# Editing a minibinder against a Pseudomonas HEAT repeat domain-containing protein

Target, a HEAT repeat domain-containing protein from Pseudomonas: MNHEQQDLIIDLVSKKTSKERLVEIFFGGEIPDGYLRRELEVALEIKDSDNVECLLIFGSVFGIAQDCADILCRLLIQDWHTSHENIARELKVFKYPGAVDYLFKAALIHHQYIASDYALGVKCIYALYEIGTDDAREKLQLLMEVDVPEMSELAVRLLNSMKK

Starting binder: MITLEALKKEFNLTEDQFSELKRLFFKAAQHPGRIARYLPIALFLIGKDLSPEDYDKMKKLFEKNGPELAEEVFKEIEKARK

Predicted complex (target, then binder):
Amino acid sequence: MNHEQQDLIIDLVSKKTSKERLVEIFFGGEIPDGYLRRELEVALEIKDSDNVECLLIFGSVFGIAQDCADILCRLLIQDWHTSHENIARELKVFKYPGAVDYLFKAALIHHQYIASDYALGVKCIYALYEIGTDDAREKLQLLMEVDVPEMSELAVRLLNSMKK
Amino acid sequence: MITLEALKKEFNLTEDQFSELKRLFFKAAQHPGRIARYLPIALFLIGKDLSPEDYDKMKKLFEKNGPELAEEVFKEIEKARK
């Protein structure tokens, strides 16, 4: 998504344009199949934080298809953007089993822009719980041992609720 | 002179809404020439659950106090990362 397109996203959120006019200007018609995934992949390659921001806004307005799940996992562990909590939330909704290792890794990473030591970790733990595979349970067991009570206590509580 | 905590209480923001607010004000502090881009994004992301009256009130607060709120977030995060 180029700077002119990003500015149009800002116009959309400011109520200065409509969804229909944005789609007409961007595409001259309808949203192409796989557009969001391809643009997220480009944003990952060029490491453009504002592009990720605007693409996730686009997705919140027009929908985020499950074909984005793998690229969202790759973005989740990057250190150059500020969209980690939003991505963890989307992966929770997708219940994507391929995210388990990425969510576990992301739960242990700290980012400068997050004032809390646990806000991302908590979201990753909830996403692991919703995925609910044996792999996800194994990761939750490891997260019971972290030296951050907000994370370890949540992991204990959720793990106890998964089987009876 | 409004603070982030006063804003959270005034608008009864959830923890997720407050986290989004702080994130976008941090970006505004890092990129002062882009504050006009980030404040509308912040209002969009947290304003969907506000009454029309509260939405307009928050918009005016952002326009008036945005730079000061961004500075507050930046200082809070810098202190935490010493």

All structures and binding changes described here are computed predictions, not experimental observations.

## Binder helix 3 against target Ile10 and Asp50

The first mutant combines p.Arg37Tyr and p.Phe44Met in helix 3 with p.Glu78Pro in helix 4. What these edits are predicted to do to binding is weaken it greatly. Tyr37 keeps the hydrogen bond to target Gln6 and packs against Gln6, Ile10 and Cys54, but it lacks arginine's charge for the salt bridge to Asp7. Met44 still covers target Val13 and reaches Ile57. Pro78 gives up a hydrogen bond to target Gln112 and may strain its helix. The starting design remains the parent, the best design so far, on which each mutant is built.

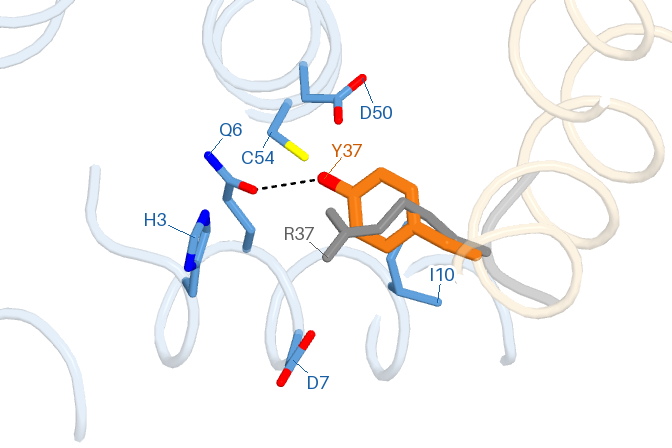
The p.Arg37Tyr edit near target Gln6, Asp7 and Ile10, with the old side chain gray, the new one orange and target residues blue. These views use one predicted model apiece and draw its polar contacts as dashes; the text follows the consensus of the predictions, so the two can differ.

For the mutant with p.Leu24Val in helix 2 and p.Tyr38His in helix 3, predicted affinity falls far below the parent's. Leu24 only grazes target Glu53, so Val24 has little contact to lose. Tyr38, however, both hydrogen-bonds to target Asp50 and rests against it, and the shorter histidine does neither. That seems the likelier cost, and both edits are dropped.

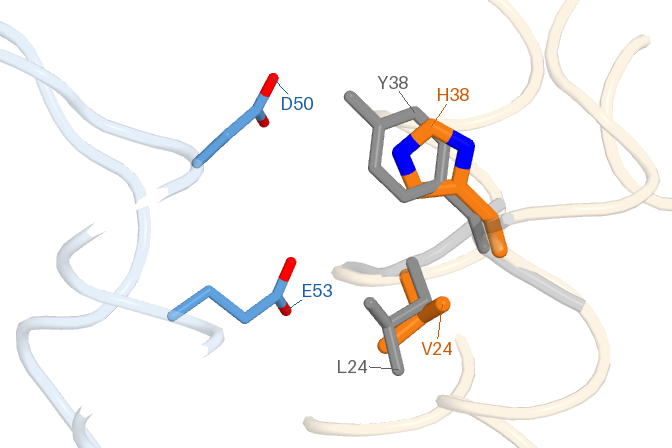
The p.Tyr38His and p.Leu24Val edits with target Asp50 and Glu53.

The mutant carrying p.Leu24His, p.Arg37Met and p.Tyr38Ser probably binds much less strongly, according to the prediction. His24 is as marginal a contact as leucine. Met37 lies against target Ile10 and Asp50 but cannot supply arginine's polar bonds to Gln6 and Asp7, while Ser38 falls short of Asp50. Greasy contact appears to be a poor trade for these polar links, and the parent stays.

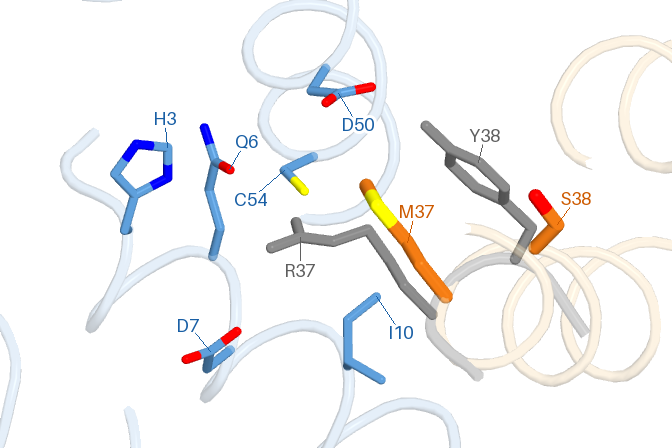
The p.Arg37Met and p.Tyr38Ser edits near target Gln6, Asp7, Ile10 and Asp50.

## The patches around target Glu85 and Val13

With p.Asp16Trp in helix 2, p.Phe44Met in helix 3 and p.Tyr55Phe in helix 4, the mutant's modelled binding badly underperforms the parent's. Trp16 lies against target Glu85 and Lys123, replacing aspartate's salt bridge to Lys123. Nearby, binder Ser19 and Glu20 lose their hydrogen bonds to target Glu85 and Asn86. Met44 touches target Val13 and Lys15, while Phe55 loses tyrosine's faint contact with them. A bulky ring may disturb the polar patch, though its effect is not isolated. None of the edits is kept.

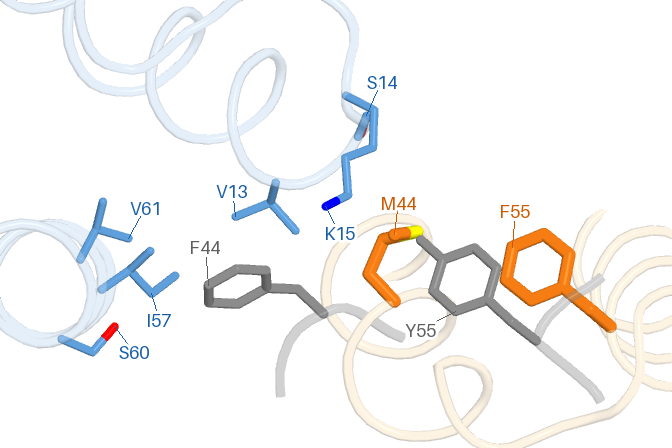
The p.Phe44Met and p.Tyr55Phe edits near target Val13, Lys15 and Ile57.

With the parent as the baseline, p.Glu20Arg in helix 2 and p.Ile77Val in helix 4 sharply lower predicted affinity. Arg20 still hydrogen-bonds to target Asn86, but it brings a positive charge close to target Arg89. The smaller Val77 keeps contact with target Ala115 and lets go of Tyr113. Repulsion and thinner packing could both contribute, and the pair is discarded.

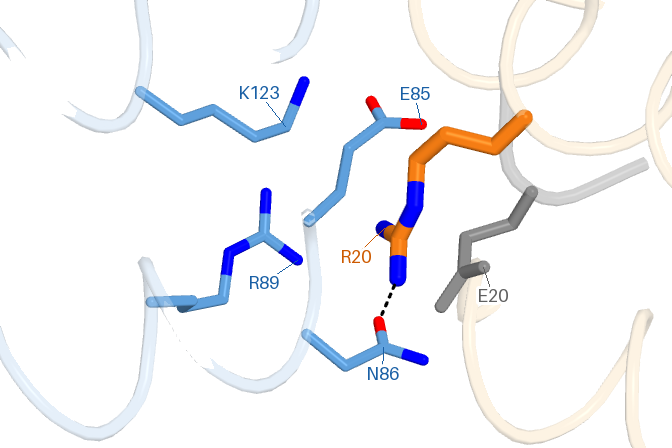
The p.Glu20Arg edit among target Glu85, Asn86, Arg89 and Lys123.

What p.Ser19Asn in helix 2, together with p.Phe44Val and p.Leu45Asn in helix 3, is expected to do to binding is weaken it severely. Asn19 fails to reproduce serine's hydrogen bond to target Glu85. Val44 still meets target Val13, with less nonpolar surface to offer, and Asn45 loses leucine's light touch on target Glu53. The parent is unchanged.

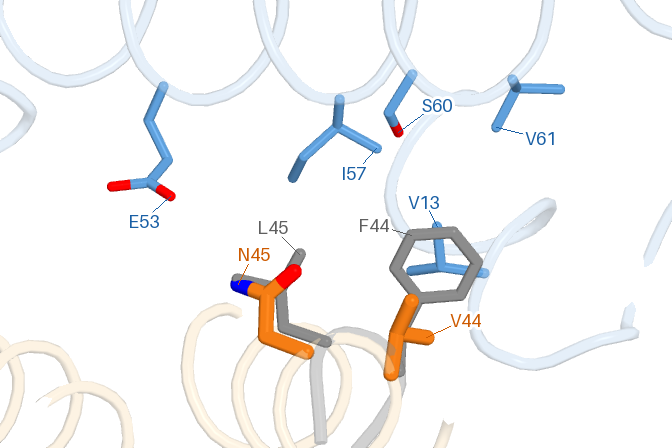
The p.Phe44Val and p.Leu45Asn edits near target Val13, Glu53 and Ile57.

For the mutant with p.Phe44Lys and, near the end of helix 4, p.Arg81Glu, computed affinity falls steeply relative to the parent. The complex cannot be modelled with confidence, so the new contacts are unknown. In the parent, Phe44 covers target Val13 and Arg81 hydrogen-bonds to target His110. A charge facing valine is plausibly costly, as might be the charge reversal at position 81. Neither edit goes forward.

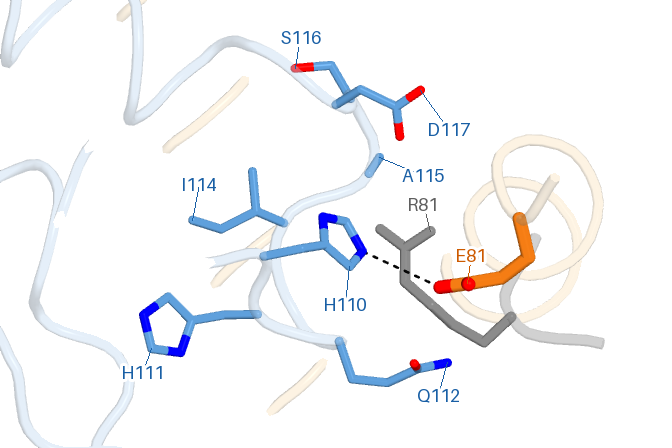
The p.Arg81Glu edit near target His110, His111 and Gln112.

The mutant with p.Arg34Lys, in the loop before helix 3, and p.Leu45Tyr and p.Lys48Arg, within that helix, is predicted to bind more strongly. Lys34 preserves the salt bridge to target Asp50. Where leucine only brushed target Glu53, Tyr45 packs against Ile57, and Arg48 just reaches target Ser60 from a position that had no stable contact. Binder Phe44 now also meets target Ile57 and Val61, and binder Tyr55 settles against target Lys15, although binder Tyr38 and Pro40 lose some packing. Fuller coverage of the hydrophobic patch is a reasonable explanation, but no single edit can take the credit. All three pass into the new parent.

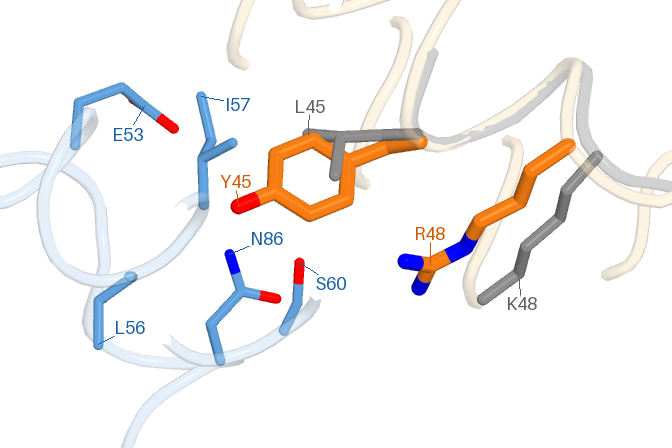
The p.Leu45Tyr and p.Lys48Arg edits near target Glu53, Ile57 and Ser60.

With p.Arg23Leu in helix 2 and p.Ala36Ile and p.Phe44Tyr in helix 3, the mutant's predicted binding trails the parent's by a wide margin. Leu23 keeps arginine's packing against target Tyr113 but forfeits the salt bridge to Glu53 and the hydrogen bonds to Thr82. Ile36, like alanine, hardly reaches target Ile10. Tyr44 gains a hydrogen bond to target Ser60 and leaves Ile57. Losing Arg23's polar network looks the most damaging, and the edits are set aside.

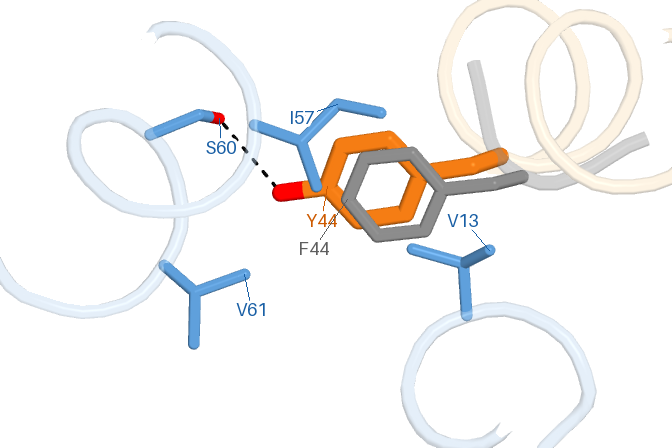
The p.Phe44Tyr edit with target Val13, Ile57, Ser60 and Val61.

## The acidic patch at target Asp50 and Glu53

Taking the parent as the baseline, p.Tyr38Asn, p.Tyr55Leu and p.Glu78Ala greatly lower modelled affinity. None of the new side chains holds a lasting contact. Asn38 loses the hydrogen bond to target Asp50, Leu55 the packing against target Lys15, and Ala78 a slight touch on target Gln112. Binder Lys27 also releases Asp50, and binder Arg81 releases target His110. Shortening these side chains seems to loosen the interface broadly, so the parent stands.

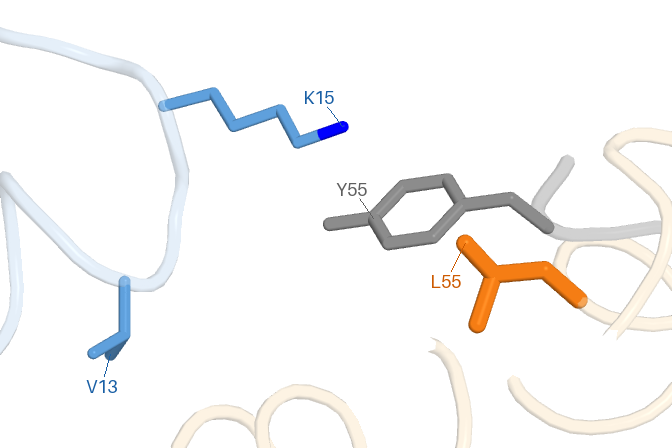
The p.Tyr55Leu edit beside target Val13 and Lys15.

What p.Asp16Trp and p.Lys27Phe, both in helix 2, do to predicted binding is weaken it. In this parent, Asp16 pairs with target Arg89 and Lys123, and Lys27 with target Asp50 and Glu53. Trp16 offers only packing in place of its salt bridges, while Phe27 merely skims target Asp50 and Thr82. Neutral rings appear unable to replace complementary charges here, and neither is retained.

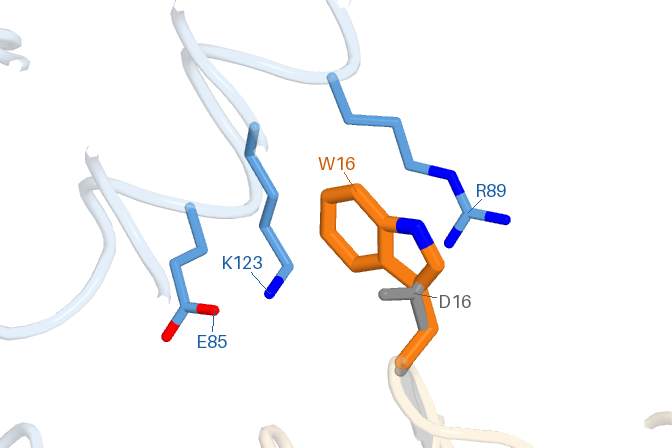
The p.Asp16Trp edit with target Glu85, Arg89 and Lys123.

For the mutant with p.Leu24Glu, p.Lys27His and p.Arg81Phe, expected affinity drops far beneath the parent's. Glu24 turns a glancing contact with target Glu53 into a meeting of like charges. His27 hydrogen-bonds to target Thr82 but loses lysine's salt bridges, and binder Arg23 loses its own bonds to Thr82. Phe81 packs against target His110 and Gln112 without arginine's hydrogen bond. Making the binder more negative opposite an acidic patch probably hurts, and the mutant is dropped.

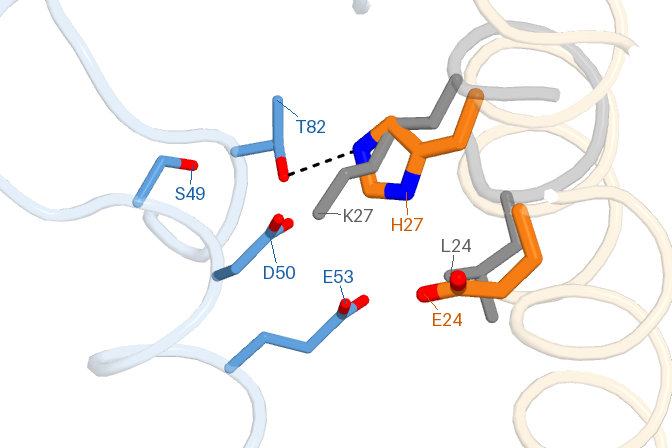
The p.Lys27His and p.Leu24Glu edits near target Asp50, Glu53 and Thr82.

The mutant with p.Asp16Glu, p.Lys27Val and p.Lys34Glu probably binds less strongly, as modelled. Glu16 keeps the salt bridge to target Arg89 but only packs against Lys123. Val27 retains contact with target Thr82 while giving up Asp50 and Glu53, and Glu34 no longer engages Asp50. Stripping positive partners from these target acids likely accounts for much of the decline. The parent again stays.

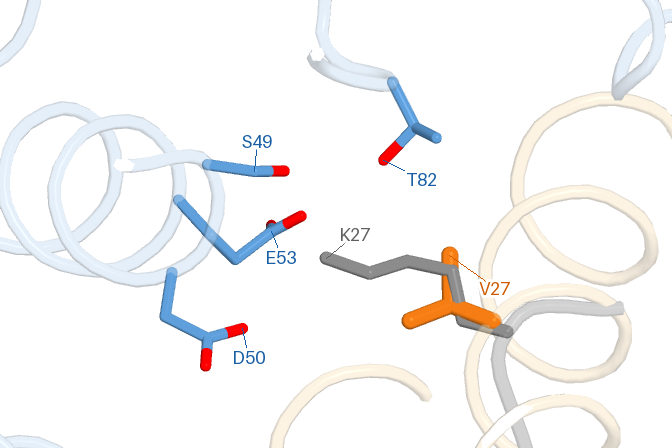
The p.Lys27Val edit near target Asp50, Glu53 and Thr82.

## The flanks at target Asp7 and Gln112

With p.Arg37His and p.Tyr55Asp, the mutant's computed binding underperforms the parent's. His37 still rests on target Ile10 but loses the bonds to Gln6 and Asp7. Asp55 exchanges packing against target Lys15 for a salt bridge with it. That new charge pair apparently cannot make up for what is lost, and both edits are left behind.

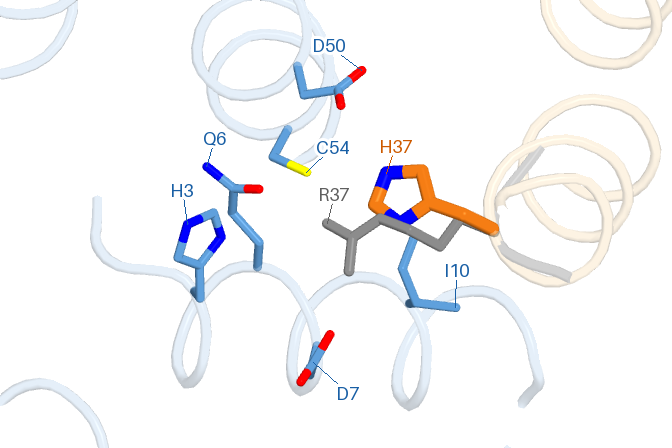
The p.Arg37His edit near target Gln6, Asp7 and Ile10.

Against the parent as baseline, p.Glu20Gln and p.Arg81Asn raise predicted affinity. Gln20 keeps the hydrogen bond to target Asn86 while shedding a negative charge. Asn81, like arginine, hydrogen-bonds to target His110; it no longer packs there, but instead lies against Gln112 and bonds to its backbone. Binder Tyr38 and Pro40 regain their packing on target Asp50 and Ile10. A compact amide may suit the His110 loop, although the two edits are not tested apart. This mutant becomes the parent.

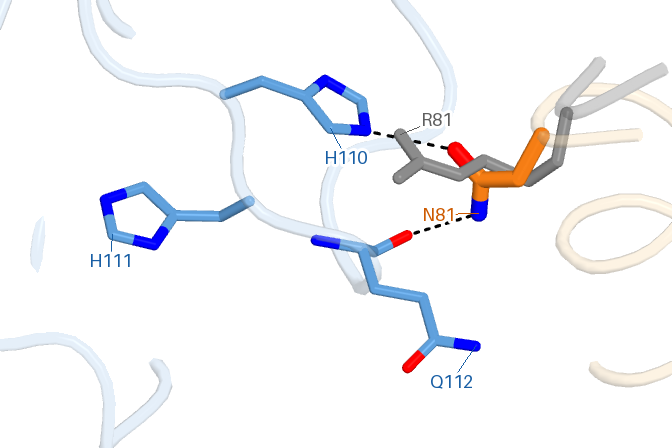
The p.Arg81Asn edit with target His110, His111 and Gln112.

What p.Arg23Lys and p.Phe26Pro in helix 2, with p.Pro40Ala in helix 3, are predicted to do to binding is weaken it greatly. Lys23 preserves arginine's links to target Glu53, Thr82 and Tyr113. Pro26, by contrast, abandons phenylalanine's packing against target Gln112 and Tyr113 and could kink the helix. Ala40 only grazes target Ile10, where proline sat firmly. Binder Lys27 and Arg37 also lose salt bridges to target Asp50 and Asp7. The edits are not kept.

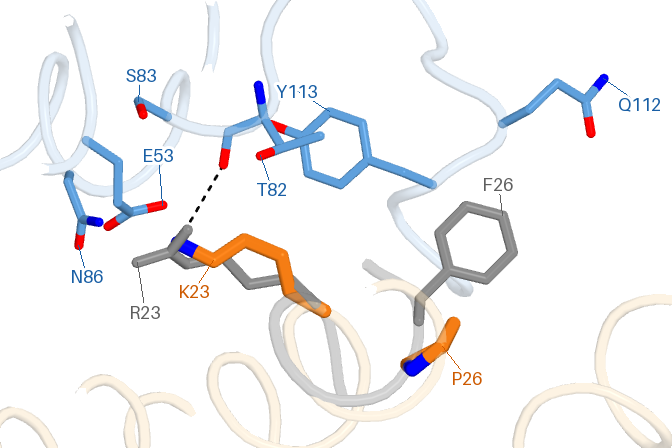
The p.Arg23Lys and p.Phe26Pro edits near target Glu53, Thr82, Gln112 and Tyr113.

## The interface as a whole

The best design carries p.Glu20Gln, p.Arg34Lys, p.Leu45Tyr, p.Lys48Arg and p.Arg81Asn. It has a confidently modelled interface and is predicted to bind more strongly than the starting design.

Its sequence: MITLEALKKEFNLTEDQFSQLKRLFFKAAQHPGKIARYLPIALFYIGRDLSPEDYDKMKKLFEKNGPELAEEVFKEIEKANK

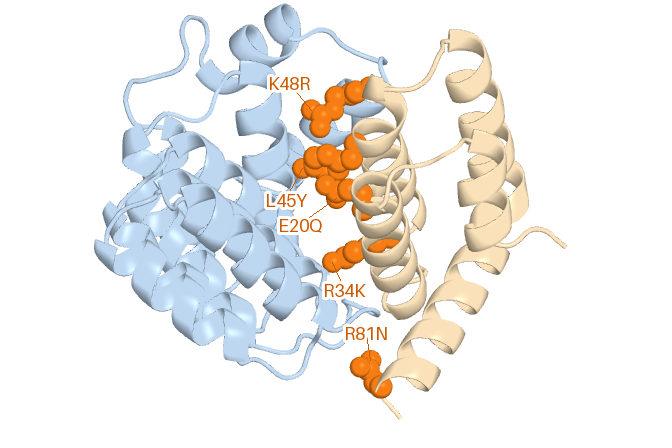
The final complex, with the target pale blue, the binder pale orange and side chains that differ from the start as orange spheres.

Because every mutant combines edits, the preferences at individual positions are inferences. The predictions favor matched charges: Arg23, Lys27 and a basic residue at binder position 34 facing target Asp50 and Glu53, Arg37 facing target Asp7, and Asp16 facing target Arg89 and Lys123. Binder Tyr38 adds a hydrogen bond to Asp50 that histidine, serine and asparagine all miss.

They also favor broad nonpolar coverage. Binder Pro40, Ile41, Phe44 and Tyr45 cover target Ile10, Val13, Ile57 and Val61, with binder Tyr55 against target Lys15. Binder Phe26 and Ile77 cover target Tyr113 and its neighbours. Neutral polar side chains suit the edges, with binder Ser19 and Gln20 bonding to target Glu85 and Asn86, and Asn81 to target His110 and Gln112.

The predictions argue against trading salt bridges for hydrophobic bulk, shrinking the aromatic contact residues, adding prolines within helices, or putting a charge at binder position 44. They likewise disfavor an acid beside target Glu53 and a base at binder position 20, next to target Arg89.